# Substitutions in a minibinder against a YebC/PmpR family regulator

The target was a YebC/PmpR family DNA-binding transcriptional regulator from Carnobacteriaceae.

Target sequence, possibly a single domain: MEIALLLEITDFQQAVVYSPQTKKDYSVELTADQAELYQSMLESIENDEDVYVHFDKENMQLTYLDSE

Starting minibinder: SNRANQLLANAMLQINIAMKEPGLTVEEKGEKAYDEFIKKAGSKYAGMRNDIISLAKKYEQKGLKEAVKEGRKVVRKVLQ

The predicted pose of the binder on its target:
């Protein structure tokens, strides 16, 4: 489980995320509801803010905040 | 920051899911979204219940993108 930078949502319902741990991009499959949400989050950014997500690299999925 | 983005994403995901279910009022959909949200977020954020219902109403009136914009304001206030 790691923090990754959300770069974009593709036309095929995937999130492209950047892992600072591995210094690589990953394409992660999303549900339709997740894709709509994260696209809306990216489109609503102001002042060059970044969107960070919890990335479960072992299962290749985005997860929920569960601590702190 | 990251906490704000994650709290926003958790809340709005459940709203986006709940608003697509047939046969409920917007208030009932907001309640359902809150119930799912709190399972992950924990009782620390129980005070967000009315906020989540209000965001569901915004979603109904203006759509997901406008609800997300309002949700950013909500989570910023919650985390102050």
């Amino acid at each position: 489980m790691e923090i990754a930078l959300l770069l974009e949502i593709t036309d095929f319902q995937q999130a492209v995320v950047y892992s600072p741990q591995t210094k690589k991009d990953y394409s992660v499959e999303l549900t339709a509801d997740q894709a709509e949400l994260y696209q809306s989050m990216l489109e609503s950014i102001e002042n060059d803010e970044d969107v960070y997500v919890h990335f479960d690299k072992e299962n290749m999925q985005l997860t929920y905040l569960d601590s702190e | 920051s990251n906490r704000a983005n994650q709290l926003l994403a958790n809340a709005m995901l459940q709203i986006n899911i709940a608003m697509k279910e047939p046969g409920l009022t917007v208030e009932e959909k907001g309640e359902k979204a809150y119930d799912e949200f709190i399972k992950k977020a924990g009782s620390k954020y129980a005070g967000m219940r009315n906020d989540i219902i209000s965001l569901a109403k915004k979603y109904e009136q203006k759509g997901l993108k406008e609800a997300v914009k309002e949700g950013r304001k909500v989570v910023r206030k919650v985390l102050q």

Nothing here was measured; every structure and outcome is a computed prediction.

## 1. K20D

Our calculations indicated that K20D disfavored complex formation relative to the starting design, which remained the incumbent. K20, in the binder's first helix, had formed salt bridges with target D33 and E36. Aspartate instead placed a negative charge near D33, probably turning attraction into repulsion.

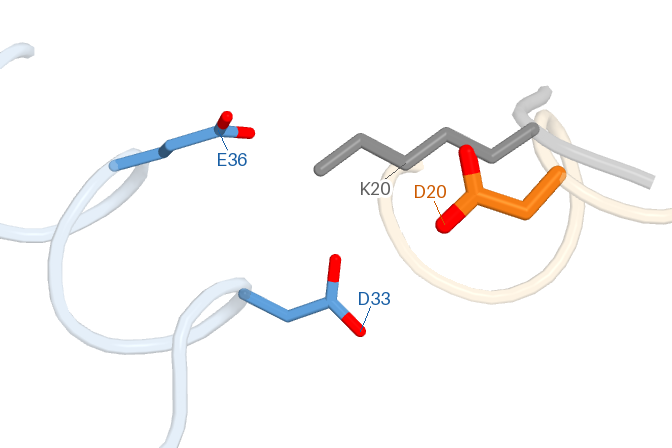
K20D beside target D33 and E36, with the old side chain in gray, the new one in orange and target residues in blue. Here and below, any dashes link polar atoms that lie close in one sampled model; the text counts only contacts that most of the models share.

## 2. Q14S and K20R

Modeling suggested that Q14S with K20R greatly loosened binding versus the incumbent. In helix 1, Q14 had only grazed target Y64, while K20 had paired with two target carboxylates. Arginine preserved the positive charge, yet the variant could not be placed reliably on the target. Charge alone may not have sufficed, although the serine could also have been responsible.

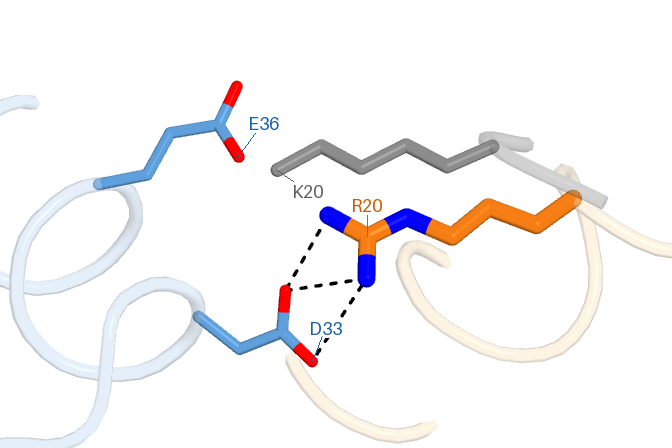
K20R with target D33 and E36.

## 3. A9M

Checked in silico, A9M looked like a downgrade. A9 in helix 1 had rested against target Y38 and M41. Methionine kept both and reached target V53, but binder V68 in helix 4 lost touch with target S40. The longer side chain may have shifted a closely fitted binder, so an added contact need not mean a better fit.

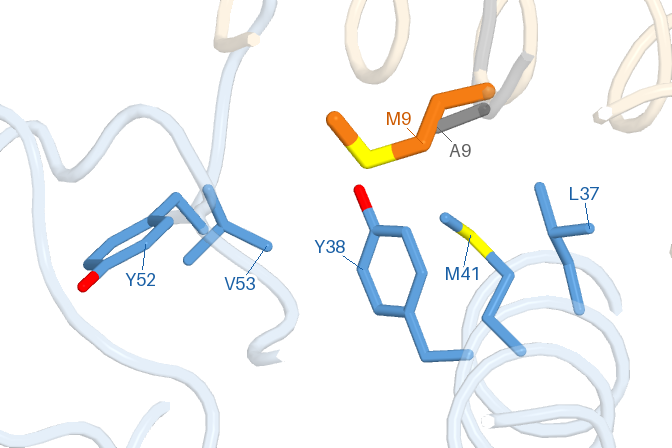
A9M among target L37, Y38, M41, Y52 and V53.

## 4. R3T and M12Y

R3T with M12Y yielded a binder predicted to grip the target far less firmly than the incumbent. In helix 1, R3 had lain against target E68 and M12 against target L37. The variant had no dependable binding geometry. A rigid aromatic ring may have suited L37 less well than flexible methionine did, but the two effects were not separated.

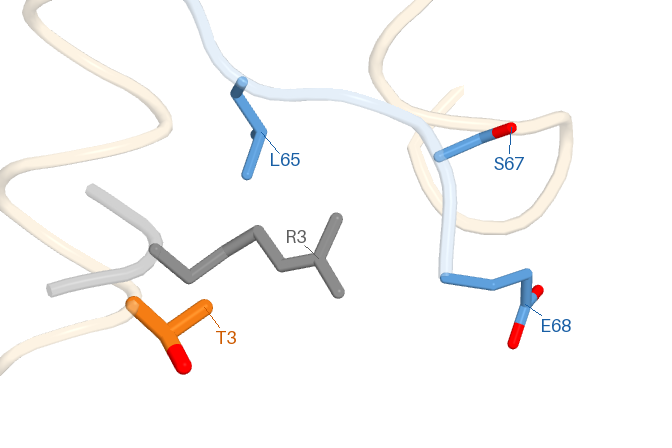
R3T near target L65, S67 and E68.

## 5. I17R

The calculations indicated that I17R disfavored complex formation compared with the incumbent. I17 in helix 1 had leaned on target D33. Arginine might seem a natural partner for that acid, but the variant's placement was too uncertain to establish any pairing. Isoleucine's compact shape perhaps mattered more than an extra charge.

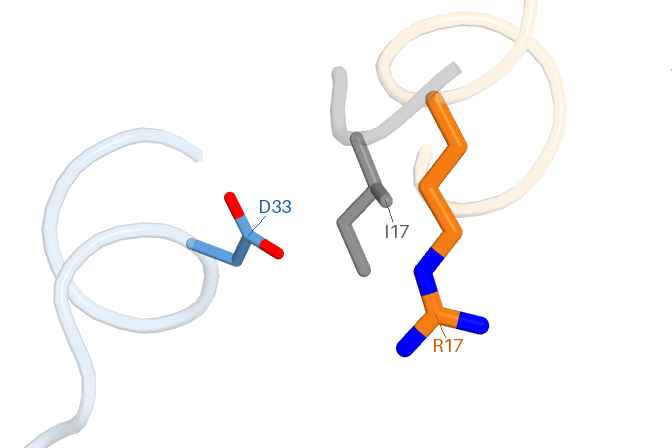
I17R beside target D33.

## 6. R3H and N10F

The modeled complex suggested that R3H with N10F tightened binding, and this variant became the incumbent. In helix 1, histidine gave up R3's contact with target E68 and found no lasting replacement. N10 had touched target Y64, whereas phenylalanine lay against both Y64 and L65. Binder A9 also gained contact with Y64.

An aromatic ring suits a surface of tyrosine and leucine, making F10 a plausible source of the gain, though neither substitution was tried alone.

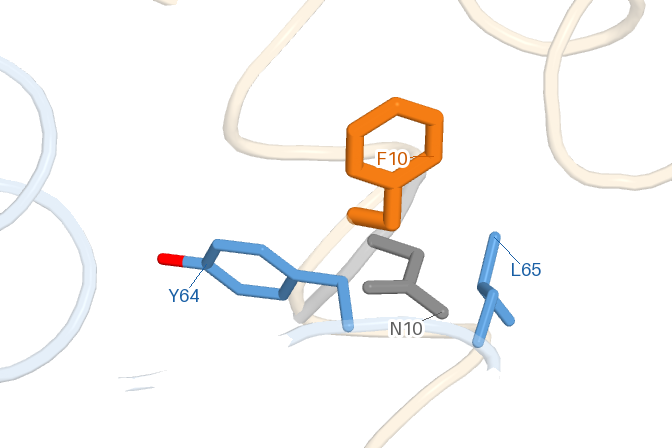
N10F with target Y64 and L65.

## 7. N2M and L13R

In silico, N2M with L13R looked like a large downgrade from the new incumbent. At the start of helix 1, N2 had touched target I3 and hydrogen-bonded to target H54; methionine kept neither contact. Binder L13 had nestled among target D33, Q34, L37 and Y64, of which arginine retained only Y64.

Binder N16 and I17 also let go of target D33, while binder N5 gained contact with target V51 and a hydrogen bond to the Y52 backbone. A long, charged side chain in a partly nonpolar site may have displaced the helix.

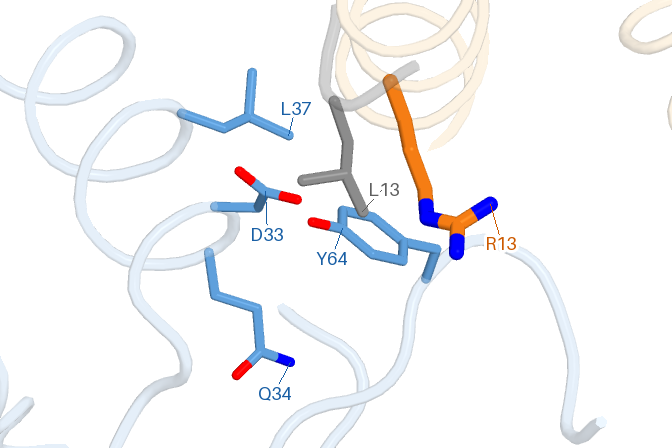
L13R among target D33, Q34, L37 and Y64.

## 8. A9L and F10I

A9L with F10I gave a binder expected to hold the target much less firmly than the incumbent. Leucine kept A9's contacts with target Y38, M41 and Y64 and added L37, and binder Q6 gained a hydrogen bond to the Y64 backbone. Isoleucine, however, lost F10's reach to target L65. Crowding at position 9, as suspected for A9M, or loss of the ring could have outweighed the additions.

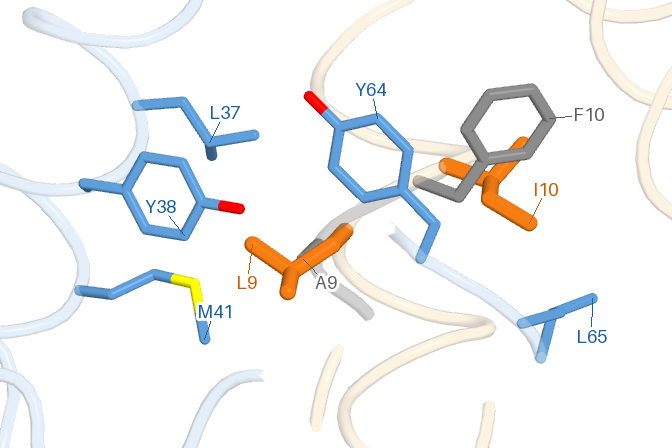
A9L and F10I with target L37, Y38, M41, Y64 and L65.

## 9. N16Y and I17Q

Our calculations indicated that N16Y with I17Q strongly disfavored complex formation versus the incumbent. N16 in helix 1 had hydrogen-bonded to the side chains of target D33 and E36 and to the D33 backbone, while binder I17 had rested on D33. No trustworthy arrangement emerged for the variant. Bulky tyrosine probably could not reproduce the small amide's bonds, and glutamine may have added to the loss.

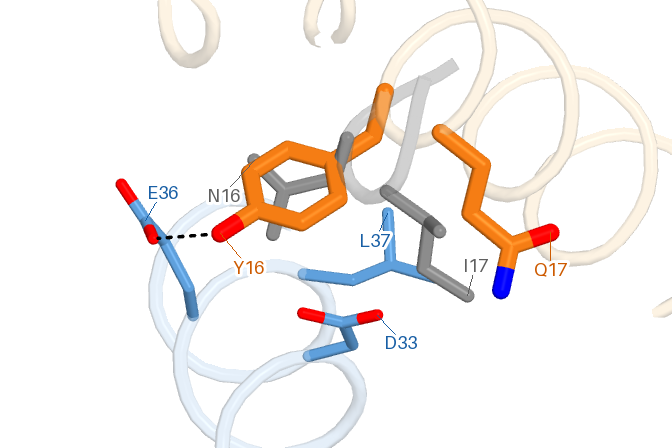
N16Y and I17Q near target D33, E36 and L37.

## 10. H3L

The model suggested that H3L tightened binding versus the incumbent, so L3 was carried forward with F10. Neither histidine nor leucine made a persistent target contact from this early position in helix 1, although binder K40 in helix 2 regained contact with target Y64. Local contacts did not explain the gain. Leucine's strong preference for helices may have steadied the binder.

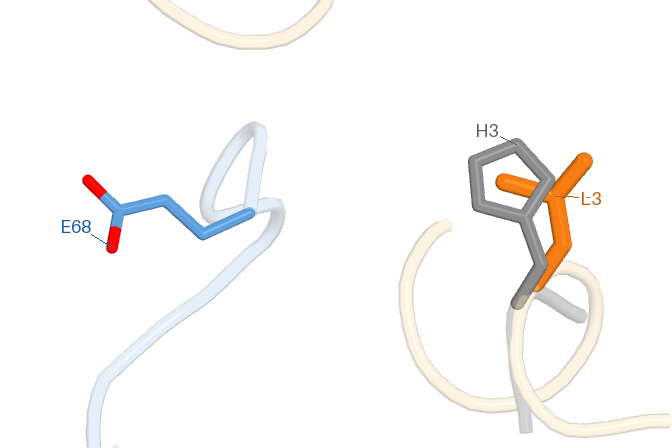
H3L shown with target E68.

## 11. M12W and K20H

Checked computationally, M12W with K20H looked like a major downgrade from the new incumbent. The substitutions replaced the methionine against target L37 and the lysine bridging target D33 and E36, and left the binding mode unresolved. Tryptophan may have been too bulky, while histidine, shorter than lysine and mostly uncharged at neutral pH, was unlikely to sustain the salt bridges.

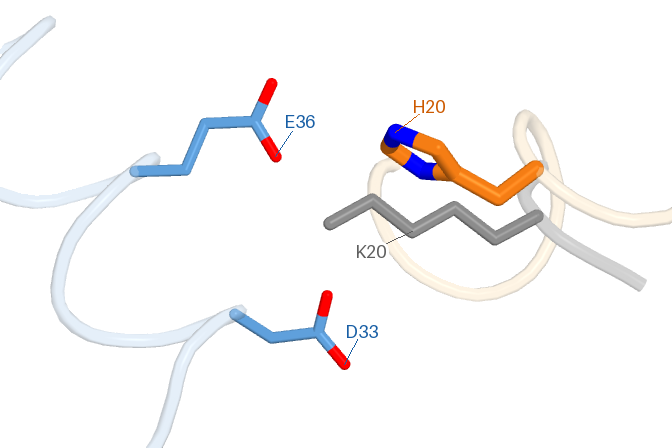
K20H beside target D33 and E36.

## 12. K20M

K20M yielded a binder predicted to grip far less firmly than the incumbent, with no reliable placement on the target. Methionine resembles lysine in length and flexibility but cannot form salt bridges with target D33 and E36. This lone substitution gave the clearest indication that the positive charge at position 20 mattered.

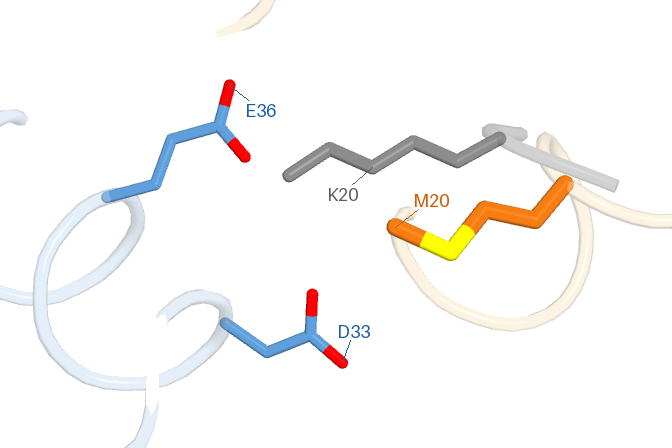
K20M with target D33 and E36.

## 13. L7F

By our calculations, L7F strongly disfavored complex formation relative to the incumbent. Both side chains touched target L65 from helix 1, but the neighbors suffered. Binder F10 lost its contact with L65, Q6 its hydrogen bond to the L65 backbone, and N2 its hydrogen bond to target H54. The added ring may have competed with F10 for space.

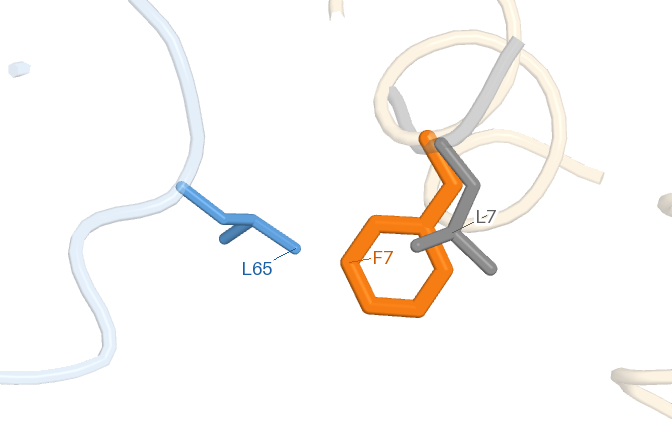
L7F beside target L65.

## 14. Q6L and F10M

The modeled complex suggested that Q6L with F10M loosened binding greatly versus the incumbent. Q6 in helix 1 had touched target H54 and L65 and hydrogen-bonded to the L65 backbone. Leucine, unable to make that bond, settled against target V53 and H54. Methionine preserved F10's contacts with target Y64 and L65.

Binder N2 traded its bond to target H54 for contact with Y52, and binder N5 and K40 gained hydrogen bonds to the target backbone at D50 and S67, respectively. Meanwhile, binder L7 lost target L65 and A9 lost target Y64. This rearrangement hinted that Q6 had helped position the helix, though its role was not isolated.

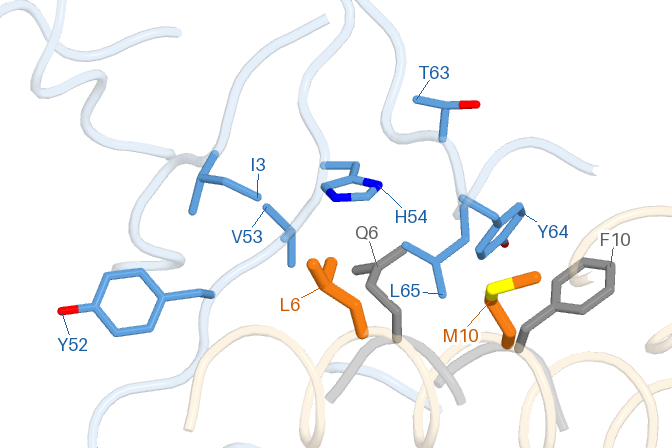
Q6L and F10M with target I3, Y52, V53, H54, T63, Y64 and L65.

## 15. F10G and K65E

In silico, F10G with K65E looked like a steep downgrade from the incumbent. Where F10 had covered target Y64 and L65, glycine scarcely reached Y64, and binder A9 lost that tyrosine too. In helix 4, K65 had lain against target E43; glutamate brought two negative charges together. Lost packing, a less stable helix and repulsion could all have contributed.

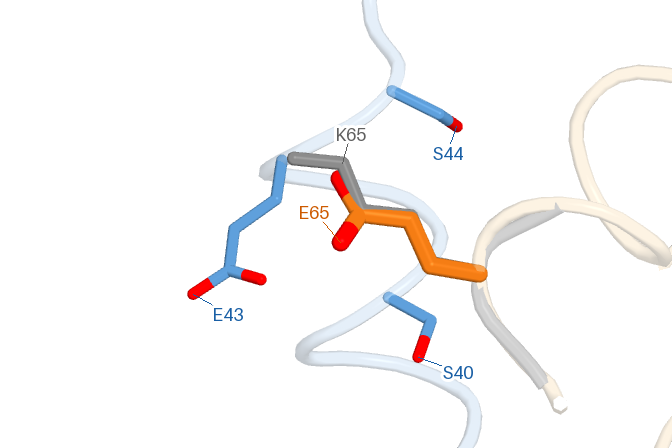
K65E near target S40, E43 and S44.

## 16. F10V and I17L

F10V with I17L produced a binder computed to hold the target much less firmly than the incumbent, and its position on the target was uncertain. Both sites stayed nonpolar, which pointed to shape. Valine was probably too short to span target Y64 and L65, and leucine's different branching may have fitted less well against target D33.

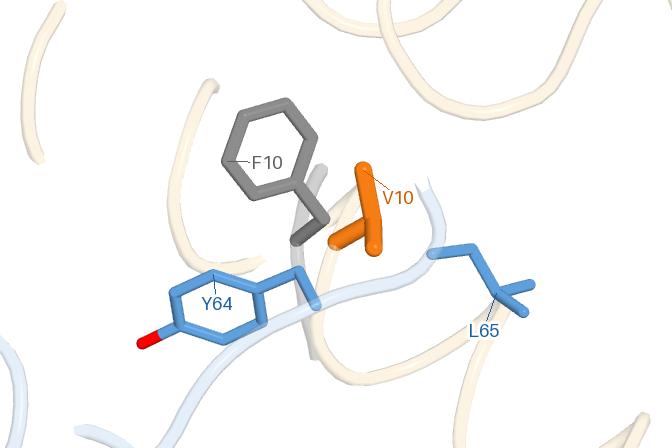
F10V with target Y64 and L65.

## 17. N16Y and I17Q

Our calculations indicated that N16Y with I17Q, now made on the incumbent carrying L3, again strongly disfavored complex formation. With N16's hydrogen bonds to target D33 and E36 removed and I17 replaced, no dependable complex emerged. The distant leucine evidently could not compensate.

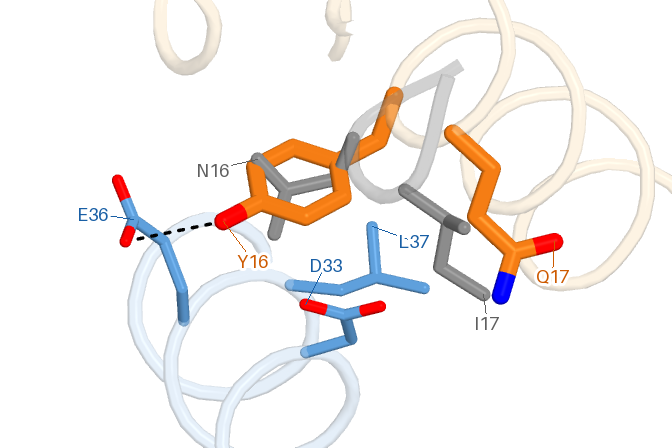
N16Y and I17Q with target D33, E36 and L37.

## What the target wants from a binder

The best design carried R3L, reached by way of histidine, and N10F. It was predicted to be far better than the start, and its interface was modeled with confidence.

Final sequence: SNLANQLLAFAMLQINIAMKEPGLTVEEKGEKAYDEFIKKAGSKYAGMRNDIISLAKKYEQKGLKEAVKEGRKVVRKVLQ

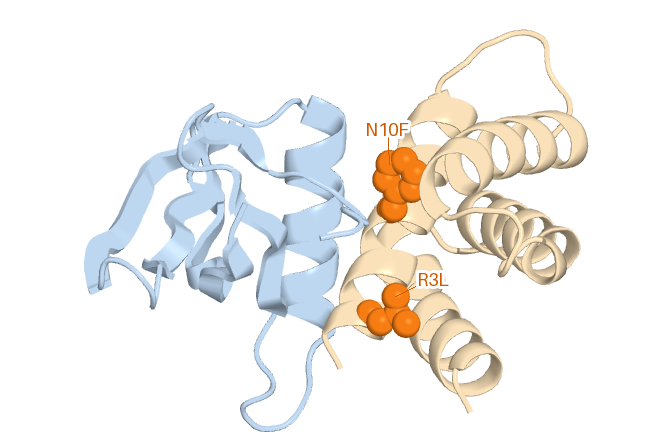
The final complex, with the target in pale blue, the binder in pale orange and the substituted side chains L3 and F10 as orange spheres.

The predictions favored an interface carried mainly by binder helix 1. Its nonpolar center had small A9 against target Y38 and M41, aromatic F10 over target Y64 and L65, leucine beside it at position 7, and M12 and L13 against target L37. Polar residues flanked that center: N2 and Q6 bonded to target H54 and the L65 backbone, while the N16 amide and positively charged K20 engaged target D33 and E36, with I17 alongside. Leucine was preferred to histidine at position 3 despite lacking a lasting contact. Helix 4 added support along target E36 to S44 but was largely untested.

The predictions argued against extra bulk at binder positions 7 and 9, arginine at 17, and removing or reversing the charge at 20. Less certainly, because the evidence came from paired substitutions, they discouraged replacing N2, Q6, F10 or N16, or introducing an aromatic ring at 12, arginine at 13 or an acid at 65.